# Designing a minibinder against a DUF1273 domain-containing protein

The binder covered a largely nonpolar, proline-rich loop near the C-terminus of its target, a DUF1273 domain-containing protein from Bacillota, along with the edge of a nearby helix.

Target sequence: MSSCALTGHRELRRDFSEDLLEKQLEDLIENGTDTFYCGMAVGFDLVCAKILLRCKERYPLKLIACIPHPNQSERFSAYWKKEYEECVAKADERVIVSKEYTDGCMQKRNRYMVDHADFVFAYLFSETGGTAATVRYAKQKGKPIRYYGQPYMPFYN

Starting binder, 86 residues: MKKKKKKSHFEETRDNVKEAYRILKDFIKEAGLMTEKMLKDIFEDLLIYLKNQLKKGRISKKQFEKLKKLADKFEKELIKLVRKLQ

Predicted starting complex, target first:
């Protein structure tokens, strides 16, 4: 069994499909992934978390919420704050990497996830930002990267 | 667990190429999100996989060339399908 770090942009582009994401996450689970590290950010992270919590009804898996600081959701919209609170409450484990906000806490959280996972599943369309930096870190650490929008291939192992 | 039928490394490699084709064909038809660029990227990764099987001695050079021709044929067919849908 293997573990996956989820990383992705806060912005979901117009062509983003939750149905495709769900199918791809199910493919990962069916091919041996049983642990997901999620940063619980707005956008990709929380959509993944919600899907994975539904998948727990059919599959034995763990969702590990990796939180940069205790007040992560303070500035989320009402919609995303509600999603965050529900997903964190239902996560199997919660890891808080800093006791308070610091300029580096998001990066610290992202590196924790990559360090503890076997591979990364990424929603990446920009060369700048935290997702791009996380993918670069993962590559530096020799972790395989799989991308949203590409189906799972039998030769990836 | 399941009853094993022994596959040669060549048969396993060939089956992976064929299965990749089936997965991509179905994905293109059902999702409609696959681009020519994404297909080319996936087939480049497949070529790397085949080269690695050759380097590991799991397939011969003759077998590699056969599978490369099959993969190239599949790529051309799938690019046509994507273009048809655009």
């Amino acid at each position: 069994m293997s573990s996956c770090a989820l990383t992705g942009h806060r912005e979901l582009r117009r062509d983003f499909s939750e149905d495709l994401l769900e199918k791809q996450l199910e493919d990962l689970i069916e091919n041996g992934t049983d642990t997901f590290y999620c940063g619980m950010a707005v956008g990709f992270d929380l959509v993944c978390a919600k899907i994975l919590l539904r998948c727990k009804e059919r599959y034995p898996l763990k969702l590990i919420a990796c939180i940069p600081h205790p007040n992560q959701s303070e500035r989320f919209s009402a919609y995303w704050k509600k999603e965050y609170e529900e997903c964190v409450a239902k996560a199997d484990e919660r890891v808080i990497v800093s006791k308070e906000y610091t300029d580096g806490c998001m990066q610290k959280r992202n590196r924790y996830m990559v360090d503890h996972a076997d591979f990364v599943f990424a929603y990446l369309f920009s060369e700048t930002g935290g997702t791009a930096a996380t993918v670069r870190y993962a590559k530096q650490k020799g972790k395989p990267i799989r991308y949203y929008g590409q189906p799972y291939m039998p030769f990836y192992n | 667990m399941k009853k094993k039928k022994k596959k040669s490394h060549f048969e396993e490699t060939r089956d992976n190429v064929k299965e990749a084709y089936r997965i991509l064909k179905d994905f293109i038809k059902e999702a409609g999100l696959m681009t020519e660029k994404m297909l080319k990227d996936i087939f480049e990764d497949l070529l790397i996989y085949l080269k690695n099987q050759l380097k590991k001695g799991r397939i011969s050079k003759k077998q590699f060339e056969k599978l490369k021709k099959l993969a190239d044929k599949f790529e051309k067919e799938l690019i046509k399908l994507v273009r048809k849908l655009q």

Initially, the binder's first helix lay against target P151, M153, P154 and F155, while its second met G149, Q150, M153 and F155. The connecting loop reached target L20 and P151. All structures and binding effects described here were computed, not measured.

## 1. N16Q, L24F and Y49D

N16Q, L24F and Y49D together were a probable impairment to binding. The original residues had rested on target P154, P151/M153 and F155, respectively. The variant had no reliable pose, so its contacts were unknown, although aspartate seemed a poor substitute for tyrosine beside a phenylalanine ring.

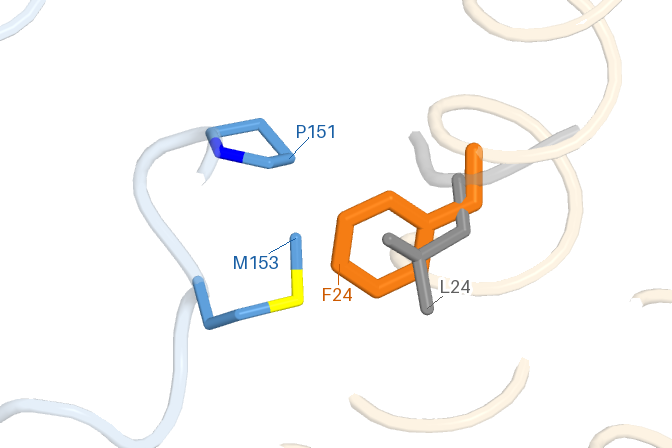
L24F overlaid on the earlier pose near target P151 and M153, with the old side chain gray, the new one orange and target residues blue. Here and below, any dashes link polar atoms that lie close in one sampled model; a bond that most other predictions lack is treated as absent in the text.

## 2. N16D

Upon N16D, the complex was predicted to form about as readily. Aspartate touched target P154 just as the similarly shaped asparagine had, suggesting that this first-helix position tolerated a negative charge. The starting binder remained the working design.

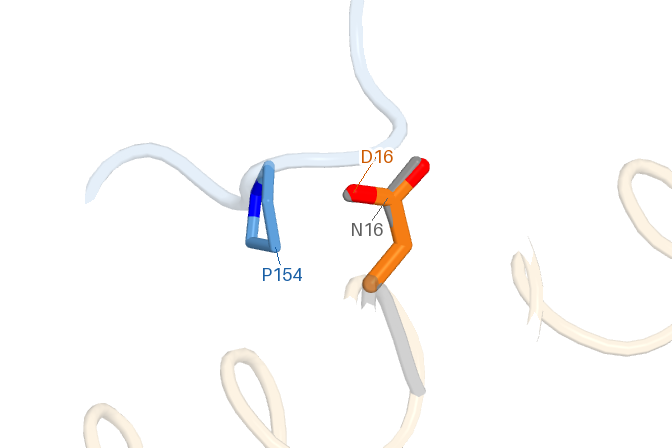
N16D beside target P154.

## 3. E19N, L24H and Y49L

Versus the working design, E19N, L24H and Y49L were predicted to bind worse. Binder E19 had contacted target P154, but no dependable pose showed what the replacements did. A polar histidine may have suited target P151 and M153 less well than leucine, though no change was isolated.

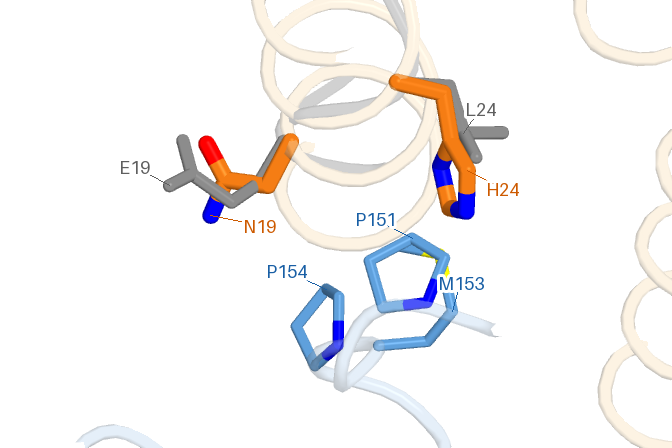
L24H and E19N overlaid near target P151, M153 and P154.

## 4. A20S, I42N and L46Y

With A20S, I42N and L46Y, predicted binding deteriorated sharply. Binder A20 had sat against target P154 and F155, I42 against M153, and L46 against F155. The variant could not be placed with confidence. Each replacement brought a polar group to this hydrophobic patch, a plausible collective cost.

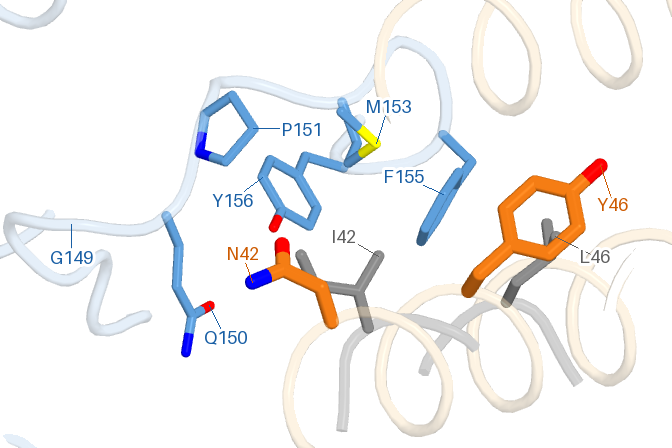
I42N and L46Y overlaid near target Q150, M153 and F155.

## 5. N16R, A20L and Y49K

In a word, the prediction for N16R, A20L and Y49K was worse. The pose became uncertain. Long cationic side chains at sites facing target P154 and F155, or a bulky leucine replacing alanine between them, could each have contributed.

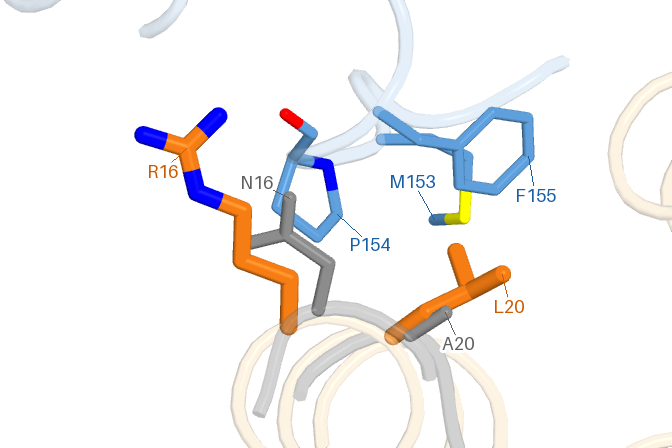
A20L and N16R overlaid near target M153, P154 and F155.

## 6. A20T

A20T left the binder's modelled grip about as it was. Threonine kept alanine's contact with target F155 and exchanged P154 for M153. Binder M38, I42 and D45 also reached target Y147, F155 and P144, respectively. A small enlargement was apparently accommodated without net benefit, and it was not retained.

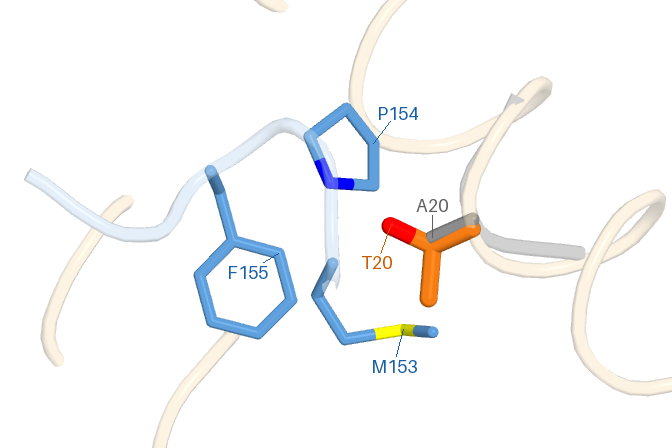
A20T beside target M153, P154 and F155.

## 7. A20Q, L24V and F27L

A20Q, L24V and F27L were a probable severe impairment, and gave no trustworthy pose. Binder F27 had bridged target L20 and P151. Shrinking both it and L24 may have weakened the cover over P151, while glutamine may have crowded the alanine site.

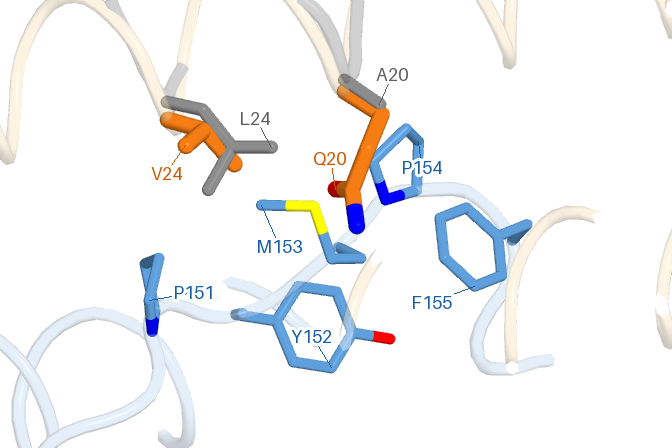
A20Q and L24V overlaid near target P151, M153, P154 and F155.

## 8. A20I

Upon A20I, the complex was predicted to form less readily, and its arrangement was unresolved. Since threonine had been tolerated, the larger isoleucine probably exceeded the space beside target P154 and F155.

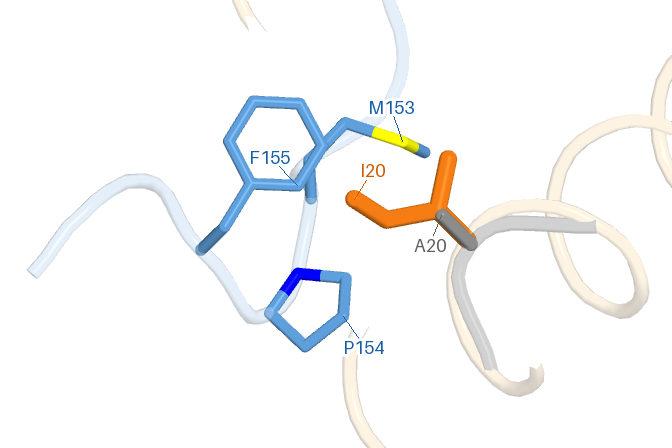
A20I overlaid near target M153, P154 and F155.

## 9. I42F

Versus the working design, I42F was expected to bind worse. Isoleucine on the second helix had nestled against target M153, whereas the phenylalanine variant lacked a convincing pose. Both residues are hydrophobic, so the ring's size or shape was the likelier problem.

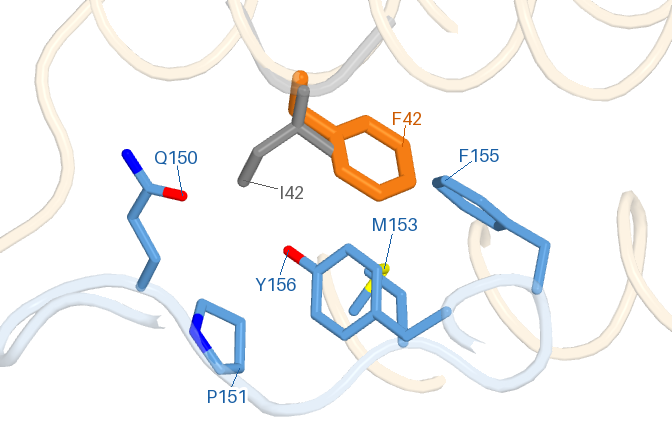
I42F overlaid near target Q150, M153 and F155.

## 10. A31Y

With A31Y, predicted binding improved. Alanine, at the end of the first helix, had made no consistent target contact, but tyrosine reached target L20. Its ring probably extended the buried nonpolar surface. This variant became the working design.

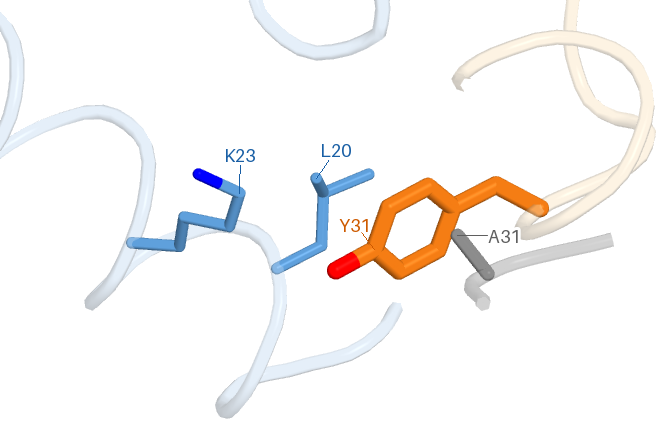
A31Y beside target L20 and K23.

## 11. M38L

The computed verdict on M38L was worse binding. Both side chains touched target Q150 from the second helix, and binder Y31 and M34 gained contacts with target K23 and P151, respectively. The contacts did not explain the decline, and methionine was kept.

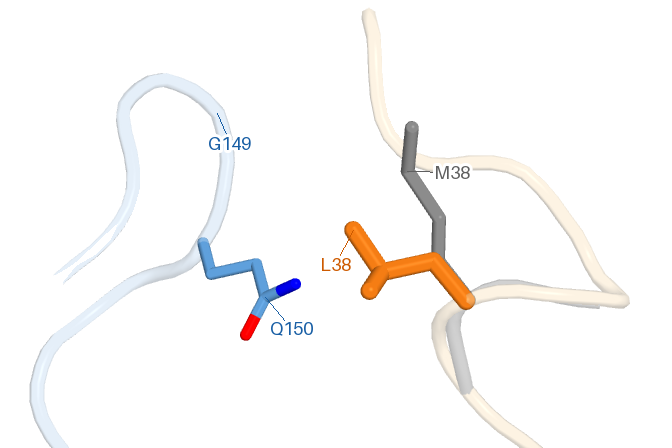
M38L beside target G149 and Q150.

## 12. I23L, F27Y and D45E

I23L, F27Y and D45E tightened the modelled grip considerably. Binder L23 preserved the contacts with target P151 and M153. Binder Y27 stayed on target G149 and P151, traded L20 for Q150, and hydrogen-bonded to K23. Binder E45 kept target F155, added Y156 and formed a salt bridge with R146. In the connecting loop, L33 and M34 gained target G149 and Q150, respectively.

Tyrosine's hydroxyl and glutamate's longer reach plausibly added polar pairings without sacrificing packing, but the credit could not be divided. All three changes entered the working design.

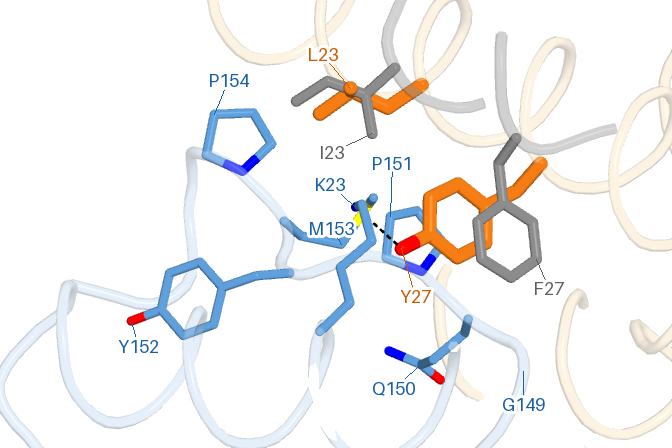
F27Y and I23L among target K23, Q150, P151 and M153.

## 13. L23N

L23N was a probable major impairment. Asparagine still touched target P151 but lost M153. Placing an amide against nonpolar side chains likely cost hydration without supplying a hydrogen bond in return.

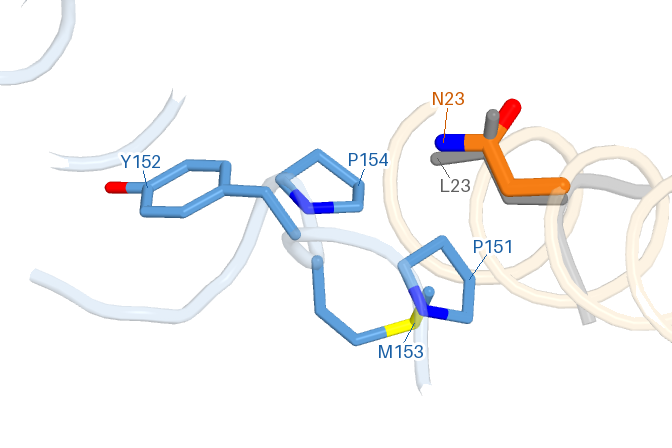
L23N beside target P151 and M153.

## 14. E19A, K37I and D41S

Upon E19A, K37I and D41S, the complex was predicted to form about as readily. Binder A19 still met target P154. On the second helix, K37I removed a positive charge near target K139 and brought a contact with E127. D41S replaced a salt bridge to target K139 with a hydrogen bond, and kept the hydrogen bond to Y147. Binder L23 and I42 lost target M153, while other contacts appeared. Gains and losses may have cancelled, and the changes were not kept.

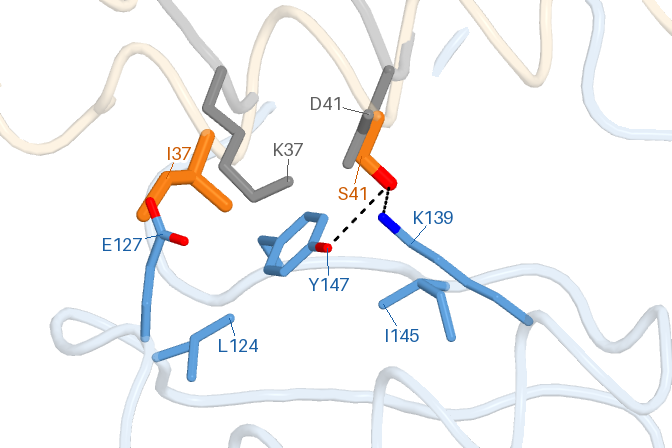
D41S and K37I near target E127, K139 and Y147.

## 15. M34L

Versus the working design, M34L was predicted to bind better. This loop residue kept target Q150 and added G149, which binder Y27 relinquished. The branched leucine may have fitted more snugly against the exposed glycine backbone. The change was carried forward.

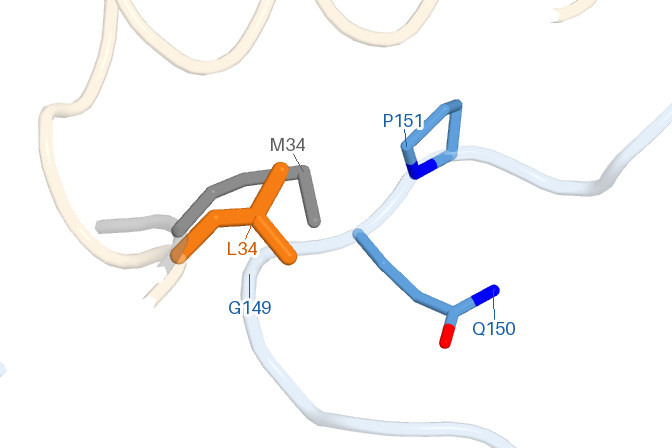
M34L beside target G149, Q150 and P151.

## 16. L24K, I42V and Y49M

With L24K, I42V and Y49M, predicted binding deteriorated greatly, and no credible pose remained. The original residues had contacted target P151/M153, Q150 and F155, respectively. Burying lysine against proline and methionine was a likely penalty, although reduced packing at the other sites could also have mattered.

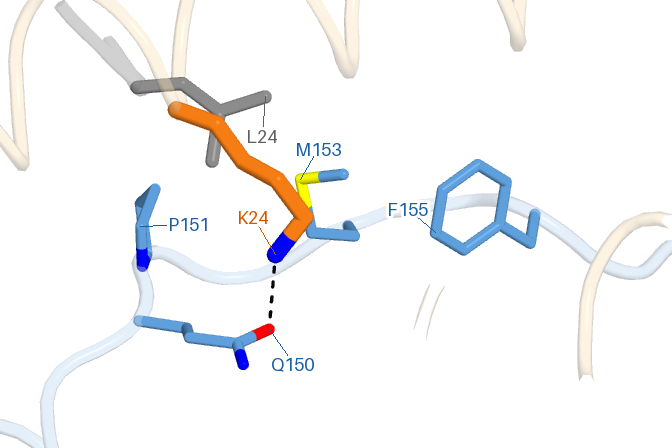
L24K near target P151 and M153.

## 17. L23Y

In brief, the prediction for L23Y was much worse. Leucine had lain against target P151, but the tyrosine variant could not be positioned reliably. Together with L23N, this suggested that the site needed a medium-sized aliphatic residue.

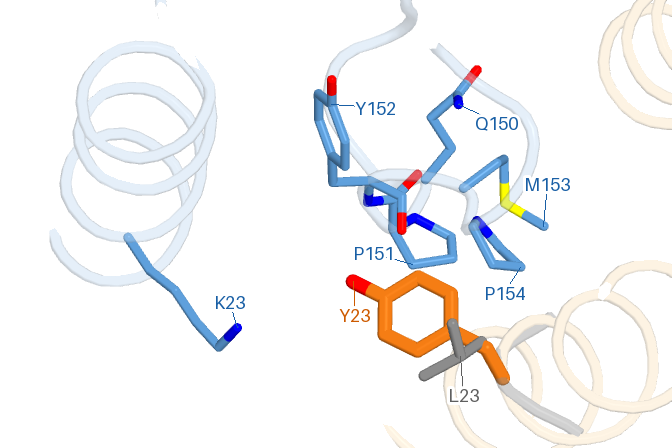
L23Y overlaid near target P151 and M153.

## 18. Y49L

Y49L loosened the modelled grip. Leucine still contacted target F155, but binder E45 lost that residue, while binder Y27 regained target G149. An aromatic ring probably complemented F155 better, consistent with the poorer predictions for every combination that replaced Y49. Tyrosine was retained.

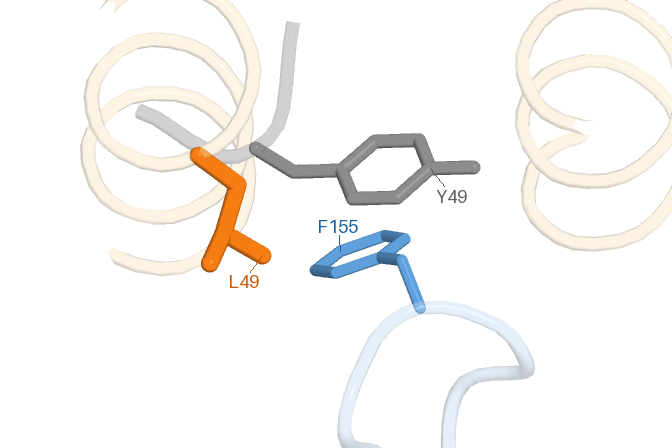
Y49L beside target F155.

## The final design and the target's preferences

The best design was variant 15, carrying I23L, F27Y, A31Y, M34L and D45E. It had a confidently modelled interface and was predicted to bind far better than the starting binder.

Final sequence: MKKKKKKSHFEETRDNVKEAYRLLKDYIKEYGLLTEKMLKDIFEELLIYLKNQLKKGRISKKQFEKLKKLADKFEKELIKLVRKLQ

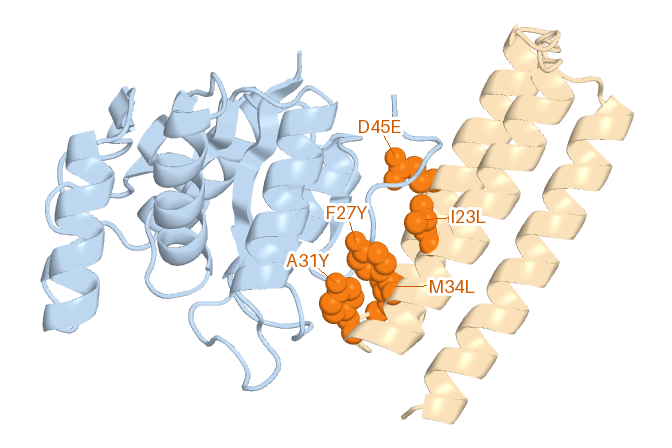
The final complex, with the target pale blue, the binder pale orange and side chains that differ from the start as orange spheres.

The predictions favored close nonpolar packing along target P151 to F155. On the binder, this meant alanine or threonine at 20, leucine at 23 and 24, and L46 and Y49 around target F155, although positions 24 and 46 were only changed in combinations. They also favored binder Y31 reaching target L20, L34 against target G149 and Q150, and keeping M38 and I42.

Around this core, the best model placed binder Y27 on target Q150 and P151, and paired binder E45 and D41 with target R146 and K139. The benefits of Y27 and E45 were never isolated, and D41 was replaceable in one combination. Binder positions 16 and 19 tolerated some variation.

The predictions argued against bulk at binder positions 20, 23 and 42, an amide at 23, leucine at 38 and loss of the ring at 49. Less directly, they discouraged polar or charged groups facing the target's hydrophobic core patch.